# Fitting a two-helix minibinder to a ParA family protein

A phenylalanine stood at the start of a helix on the target, a ParA family protein, with side chains from both helices of a 64-residue minibinder gathered around its ring. Beyond it stretched a hydrophobic surface bordered by charged residues.

The target sequence: MKTLAVISRKGGAGKTTLSVNLAITAHLAGLRTMLADIDPQRSASDALRARVGEGPTLAEINAGKLFSTQVQAQNTDFDALVIDTPASPESDVLQAINCADLCVLVCRPTFLDIASVVRSAEAVRRLGKKGLIVLSQAPPRRNGVEPPAVLKAAEALRFTGMPLAAVGLRARAAFQQSIAHGRSVCEWDPGSPAAEEISRLWALLAPILLGQGDIRVRAG

The starting binder: MTGLEKPRAFLREWYAENIDRGDFLKDAPADPSAEEYRRRRDEAVRAYREMARILERFAREEDQ

Here is the predicted structure of the unmutated complex.
């Protein structure tokens, strides 16, 4: 079994959107998948409860139950555990990092969000864990050119030495609409730009969840 | 020539742009009080200092 921790230090950065989409995508790919929601806001739990039909197993827990839940999932033949983390307190986030094989750090391309995610990257490195940074809610490209905010964010993140995913999540209504019905964006609006973004992120993460190797993304 | 100098120069420029554009006020009410303005500016200053400290540490670790 492999464990992903989805981390954001700012509320509204899109960690629940990504956690739910990744857990559902893993389930639909044939992986026996658990989503552990340790965020007191319970947004990921609410999303999965809205789902009609089969889906990831929901564990609505606190951070203190994470290790025992991970051991139980391993012993009951789960393939993937996705942890949806709170923005605070830091101790809860550190427990999730300690359980993870990969930390997925979600941030908006803003100065304050980048300052917060750099703190998370420091914690991930200090605990000897692997991380991947995903930009969220970025404005769309115009004529194939990234917005200045994205370029500034990417440059700051290069100094961390942590890989930046070549694909991020743009600001799209489909993400909100899909999770309100407990569906991945790939189920909700197949072939959409939002679905393509999740599919590309899944292509980066699937080899790790299958135990086939390290992140191959080159964050320059 | 050292990695430490690159993060500081970049961050100083980006922070100055953030202040000049008023980006630290992005989510503020349309007519923020002087106290609201100072609070948000002080948050941006703290974010800059913390990010500079962390990225400089990362740069030192890369050089070792």
């Amino acid at each position: 079994m492999k464990t992903l921790a989805v981390i954001s230090r700012k509320g509204g950065a899109g960690k629940t959107t990504l956690s739910v989409n990744l857990a559902i995508t893993a389930h639909l790919a044939g992986l026996r998948t658990m989503l552990a929601d340790i965020d007191p806001q319970r947004s990921a739990s609410d999303a999965l409860r809205a789902r009609v039909g089969e889906g990831p197993t929901l564990a609505e827990i606190n951070a203190g139950k994470l290790f025992s839940t991970q051991v139980q999932a391993q012993n009951t033949d789960f393939d993937a555990l996705v942890i949806d983390t709170p923005a605070s307190p830091e101790s809860d986030v550190l427990q999730a990092i300690n359980c993870a094989d990969l930390c997925v750090l979600v941030c908006r391309p803003t100065f304050l969000d980048i300052a917060s995610v750099v703190r998370s990257a420091e914690a991930v490195r200090r605990l000897g864990k692997k991380g991947l940074i995903v930009l969220s809610q970025a404005p769309p490209r115009r004529n194939g050119v990234e917005p200045p905010a994205v370029l500034k964010a990417a440059e700051a993140l290069r100094f961390t030495g942590m890989p930046l995913a070549a694909v991020g999540l743009r600001a799209r209504a489909a993400f909100q609409q899909s999770i309100a019905h407990g569906r991945s964006v790939c189920e909700w609006d197949p072939g959409s730009p939002a679905a393509e973004e999740i599919s590309r992120l899944w292509a980066l993460l699937a080899p790790i969840l299958l135990g086939q190797g390290d992140i191959r993304v080159r964050a320059g | 020539m050292t990695g430490l100098e690159k993060p500081r120069a970049f961050l100083r420029e980006w922070y100055a742009e953030n202040i000049d554009r008023g980006d630290f006020l992005k989510d503020a009410p349309a007519d923020p009080s002087a106290e609201e303005y100072r609070r948000r500016r002080d948050e941006a200053v703290r974010a800059y200092r913390e990010m500079a400290r962390i990225l400089e540490r990362f740069a030192r670790e890369e050089d070792q």

That phenylalanine was the target's F111. The binder's first helix also lay against target residues K152 and F159, while its second ran past V118 toward E122 and R125. Each variant below was made from the running best and ranked against it. All structures and effects here were predicted by a model, not measured, and real binding may differ.

## The binder's loop and the surface around the target's F159

K26->H changed a binder loop lysine that only grazed the target's T110. Our calculations indicated that the mutation was roughly neutral toward complex formation, so the starting design stayed the running best. The histidine made no lasting contact, suggesting that this position contributed little.

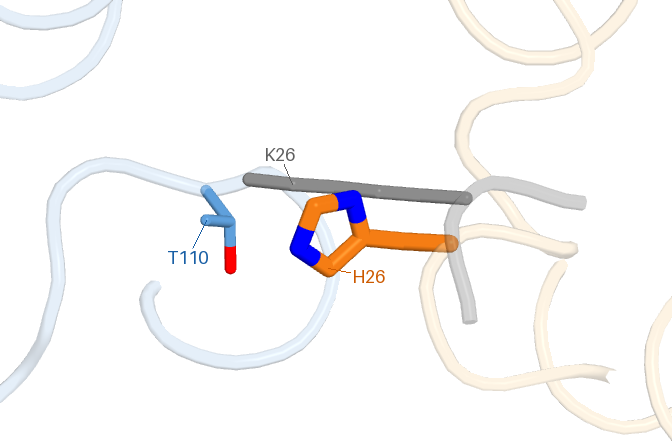
K26->H near the target's T110, with the old side chain in gray, the new one in orange and the target residue in blue. These views use one predicted model apiece and draw its polar contacts as dashes; the text goes by what most predictions agree on, which may be fewer bonds.

F10->K came paired with E43->W. The binder's F10, in the first helix, had rested against the target's K152, E155, A156 and F159, while E43, in the second, had touched L112 and formed a salt bridge with the target's own K10. The variant's predicted grip was far looser than before, and it was set aside. The model could not place it reliably, so no new contacts could be read. Lost aromatic packing, a lost salt bridge or both might have been responsible.

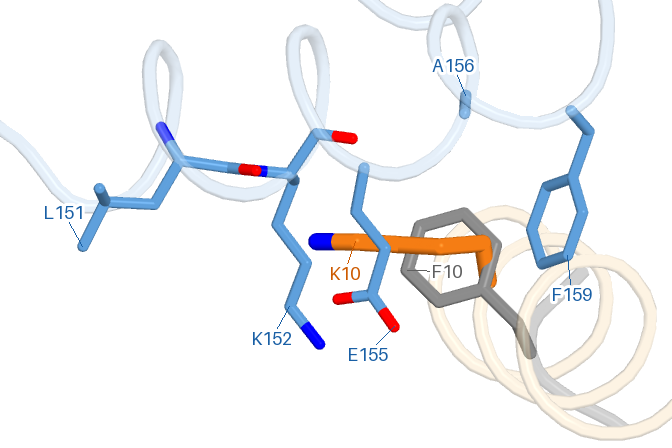
F10->K, with the variant laid onto the earlier design's pose, beside the target's L151, K152, E155, A156 and F159.

L55->Y and E61->Q both altered the second helix, where L55 had touched the target's V118 and F159, and E61 had formed a salt bridge with R125. With these mutations, the running best was about matched as a predicted binder, and it kept its place. The tyrosine retained leucine's partners and added a hydrogen bond to the backbone of the target's A156, while the glutamine hydrogen-bonded to R125. Losses elsewhere, including the salt bridge from the binder's R53 to the target's E122, may have offset any gain.

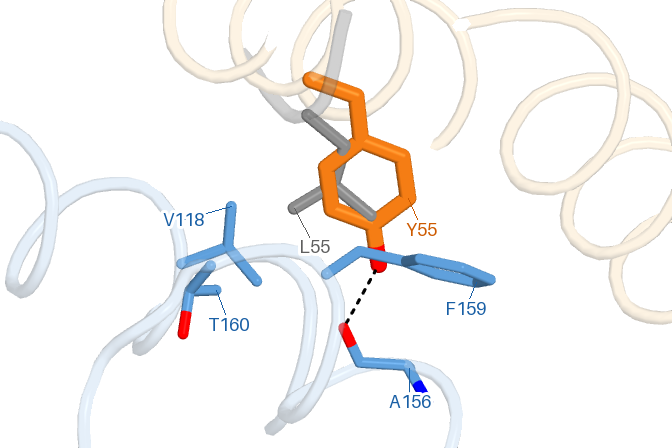
L55->Y among the target's V118, A156, F159 and T160.

F10->W enlarged the ring beside the target's A156 and F159, and A47->E replaced a binder alanine that had skimmed the target's F111, L112 and A115. Were the binder to take on both, the predicted result would be a large loss of binding, so neither was kept. No dependable bound arrangement emerged. Tryptophan may have been too bulky, or glutamate ill suited to a close hydrophobic neighborhood.

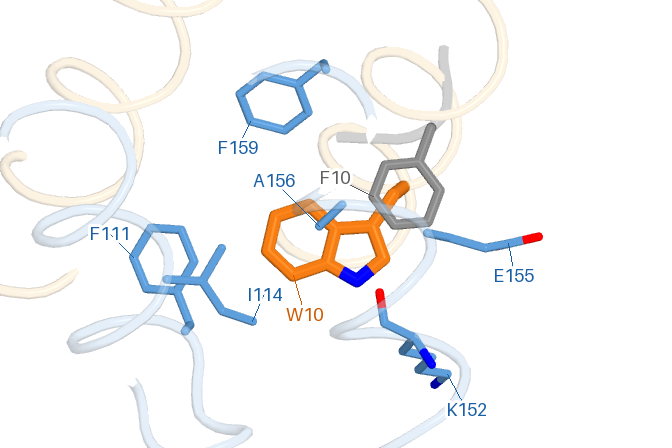
F10->W with the target's F111, I114, K152, E155, A156 and F159.

F10->S, on its own, put a small polar side chain where the ring had met the target's K152, E155, A156 and F159. Of the two designs, the better predicted binder was the running best, by a wide margin. The variant had no convincing placement on the target. This single mutation suggested that F10 served as an anchor, covering nonpolar surface that serine could not.

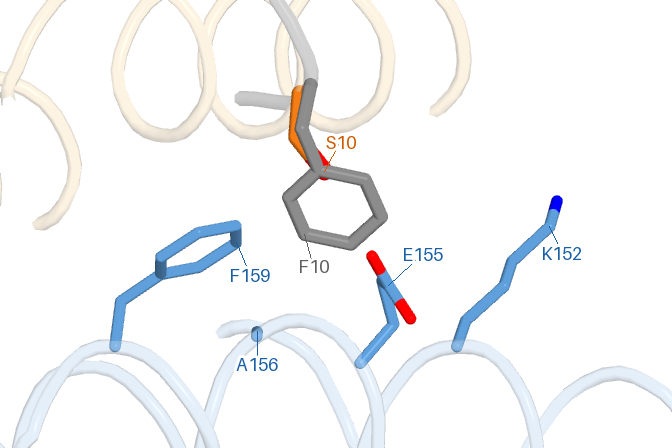
F10->S facing the target's K152, E155, A156 and F159.

## Along the binder's first helix

P7->A and N18->S changed residues that had touched the target's F159 and F111, respectively. With both made, recognition of the target was predicted to improve, and this variant became the running best. Each new residue kept the same partner, while the binder's L55 gained contact with the target's A156 and F58 lost contact with A121. Alanine generally suits a helix better than proline, which may have helped, but neither mutation was tested alone.

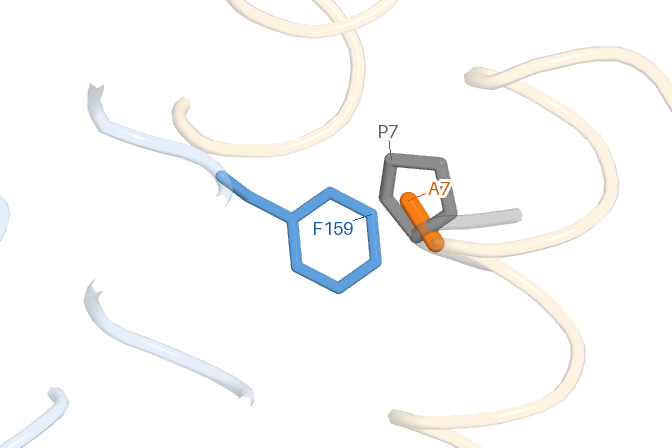
P7->A next to the target's F159.

F10->E and W14->H replaced neighboring aromatics. F10 had occupied its patch by the target's F159, and W14 had spanned T110, F111, I114, K152, A153 and A156. Our calculations indicated that the pair strongly disfavored complex formation, and it was dropped. The binder's position became uncertain, plausibly because more polar side chains now faced a largely hydrophobic surface.

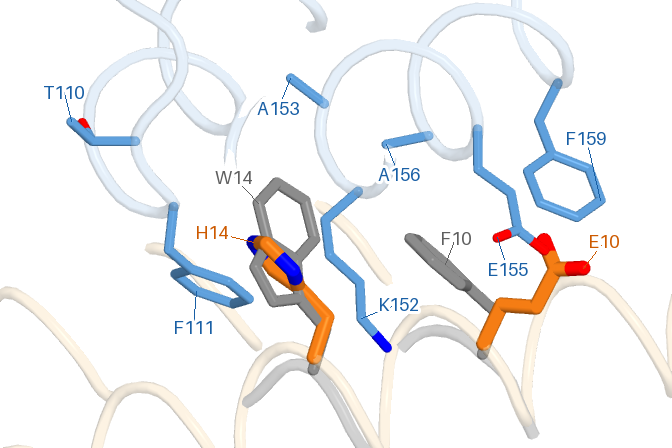
W14->H and F10->E, laid onto the earlier design's pose, near target residues including F111, K152, A156 and F159.

## Where the second helix met the target's V118 and R125

L55->V shortened a binder side chain that had reached the target's V118, A156 and F159. The variant's modelled grip was looser than before, so leucine stayed. Valine held on to F159 alone. Since the larger tyrosine had been tolerated in an earlier pair, this position probably needed enough length to bridge V118 and F159.

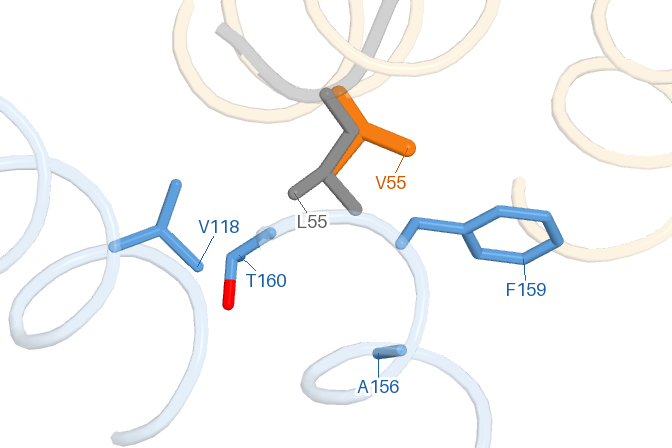
L55->V with the target's V118, A156, F159 and T160.

F58->L removed a binder ring that had lain against the target's E122, R125 and T160. If this mutation went ahead, the model indicated, the running best would be much the better binder, so F58 was retained. Leucine touched only R125, and the binder also lost its R53 salt bridge to E122 and its L55 contact with A156. The broad ring seemed to help seat this whole stretch of helix.

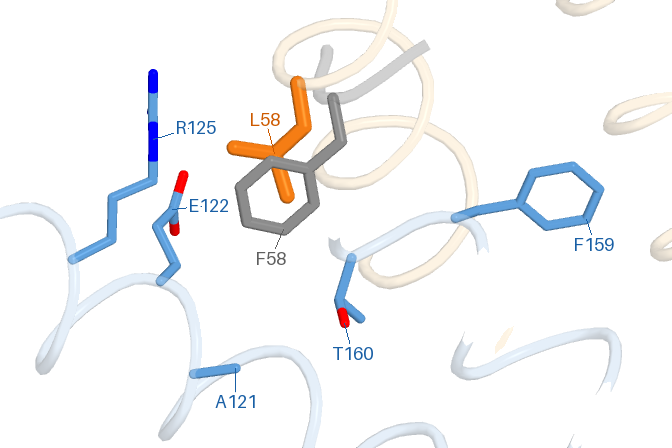
F58->L beside the target's A121, E122, R125, F159 and T160.

M51->Y was combined with E61->Q. The binder's M51 had nestled among the target's F111, I114, A115 and V118, and E61 had paired with R125. The computed result of taking on both was a large loss of binding, and the running best stood. Tyrosine kept methionine's partners and hydrogen-bonded to the A156 backbone, and glutamine hydrogen-bonded to R125. However, the binder's E50 lost its salt bridge to the target's R119, and L55 left V118. A rigid ring may have disturbed its neighbors, though no variant isolated that effect.

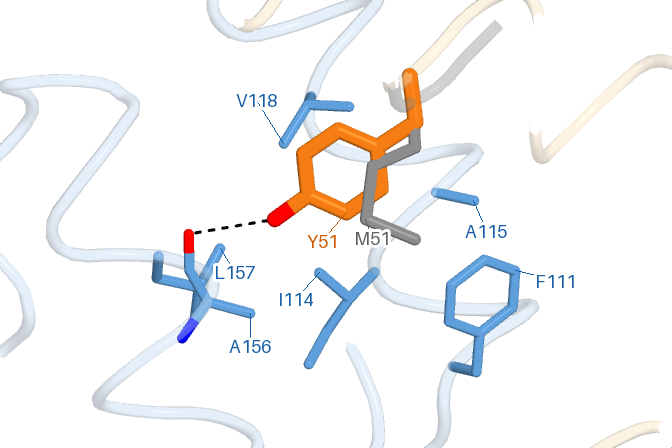
M51->Y among the target's F111, I114, A115, V118, A156 and L157.

## Around the target's F111

W14->L trimmed the tryptophan that stretched from the target's F111 across to K152 and A156, while A34->D changed a binder residue with no stable target contact. Between the running best and this variant, the better predicted binder was the running best. Leucine reached only F111, and aspartate remained off the interface. Reduced coverage at position 14 was a plausible cause, although an effect of D34 on the binder itself could not be excluded.

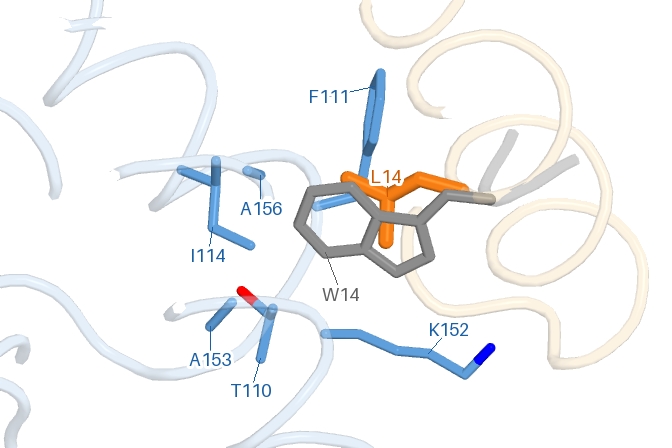
W14->L with the target's T110, F111, I114, K152, A153 and A156.

W14->F put a smaller ring in that same space, and S18->N restored the starting residue at a position touching the target's F111. Recognition was expected to improve with these mutations, and the variant became the running best. F14 contacted the target's F111 and K152, and N18 stayed against F111. The binder's I19 and A44 now met F111 too, while Y15 and M51 lost touch with it. This repacking may have given a better fit, but the credit could not be divided between the mutations.

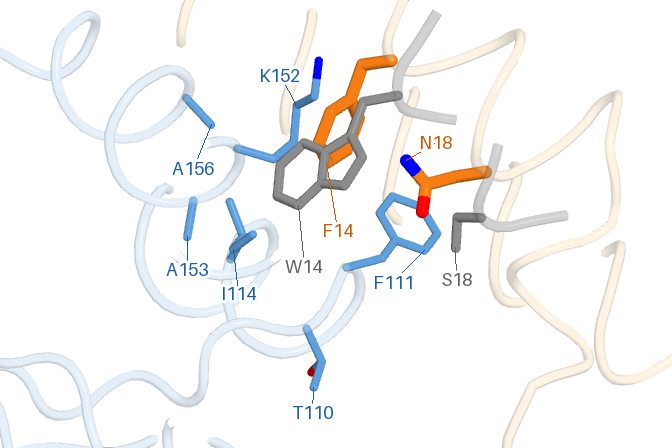
W14->F and S18->N near target residues including F111, I114, K152 and A156.

E13->W and N18->M introduced hydrophobic side chains into the first helix, where E13 had lacked a consistent partner and N18 had touched the target's F111. Our calculations indicated little effect on complex formation, and neither was carried forward. Both new residues met F111, and W13 also reached the target's K152, but the binder's E17 lost its salt bridge to that lysine. The gains and losses may have cancelled.

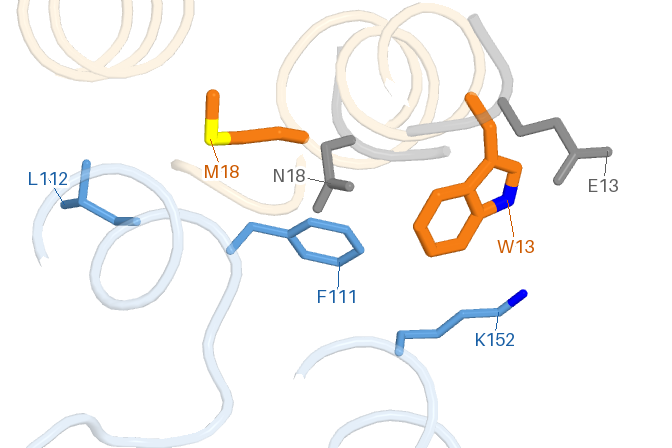
N18->M and E13->W beside the target's F111, L112 and K152.

A44->Y enlarged a second-helix alanine that had touched only the target's F111. The variant's predicted grip was far tighter than before, making it the running best. Tyrosine lay against both F111 and L112, probably covering hydrophobic surface beyond the reach of a methyl group. Elsewhere, the binder's F14 gained contact with the target's I114, and E13 formed a salt bridge with K152, though it also came near the like-charged E155.

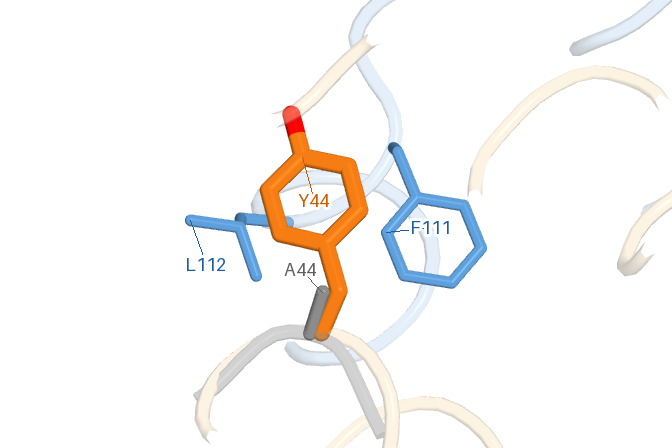
A44->Y next to the target's F111 and L112.

## The charged rim and the center

R53->K exchanged one positive binder residue for another at a position that by then only brushed the target's E122. With this mutation in place, the running best was roughly equalled as a predicted binder, and arginine stayed. Lysine found no steady partner, consistent with a peripheral role.

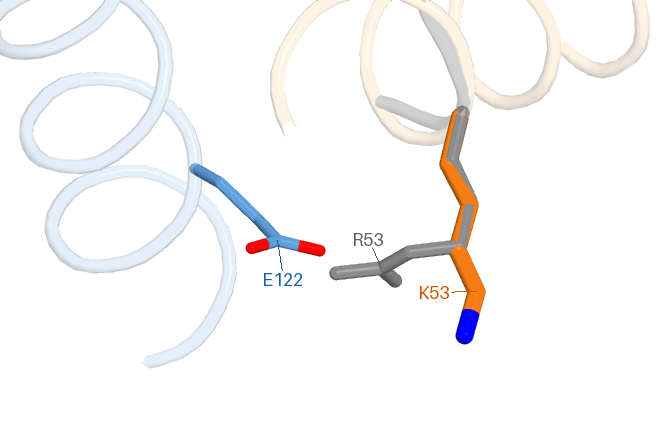
R53->K near the target's E122.

F10->G removed the ring lying against the target's K152, E155, A156 and F159, and M51->R put a charge where methionine had touched F111, A115 and V118. Were the binder to adopt both, the expected result would be a severe loss of binding, so the running best was unchanged. The model found no trustworthy complex. That agreed with the other F10 variants, although arginine on a nonpolar patch may have added its own cost.

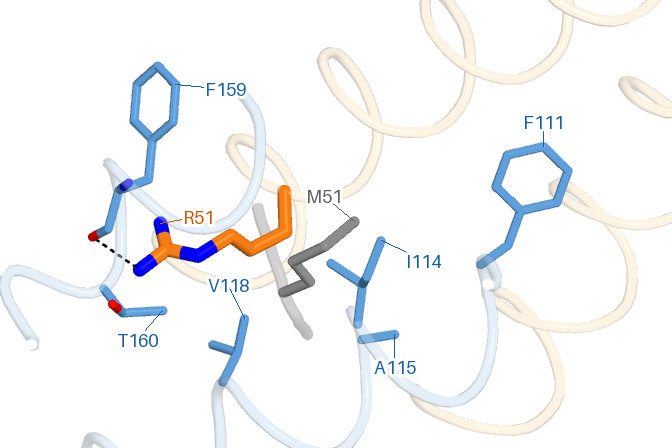
M51->R among the target's F111, I114, A115, V118, F159 and T160.

## What this target wants from a binder

The best design overall was the A44->Y variant, which also carried P7->A and W14->F. Its interface was modelled with confidence, and its predicted binding was far better than that of the start.

Its sequence: MTGLEKARAFLREFYAENIDRGDFLKDAPADPSAEEYRRRRDEYVRAYREMARILERFAREEDQ

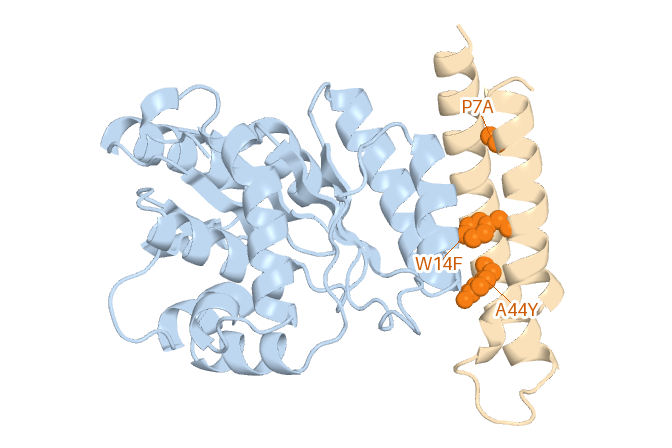
The whole final complex, with the target in pale blue, the binder in pale orange and the side chains that differ from the start as orange spheres.

The predictions favored aromatic side chains spread across the binder's face: phenylalanine at 10 against the target's A156 and F159, tyrosine at 44 over F111 and L112, and phenylalanine at 58 against E122, R125 and T160. They also favored a side chain at 55 long enough to span V118 and F159, as leucine did. Single mutations supported each of these choices.

Paired mutations pointed, less firmly, to alanine at binder position 7, phenylalanine at 14 and flexible, nonpolar methionine at 51. Around this core, the binder's E13 and E17 formed salt bridges with the target's K152, R57 with E122, and E61 with R125, though variants changing E13 or E61 could rank about level.

The predictions argued against replacing F10, shrinking the side chains at 55 or 58 and, more tentatively, putting charges against the hydrophobic center. Extra bulk or a new hydrogen bond brought no predicted benefit in several variants that lost contacts elsewhere, so each new contact is best judged by its effect on the whole interface.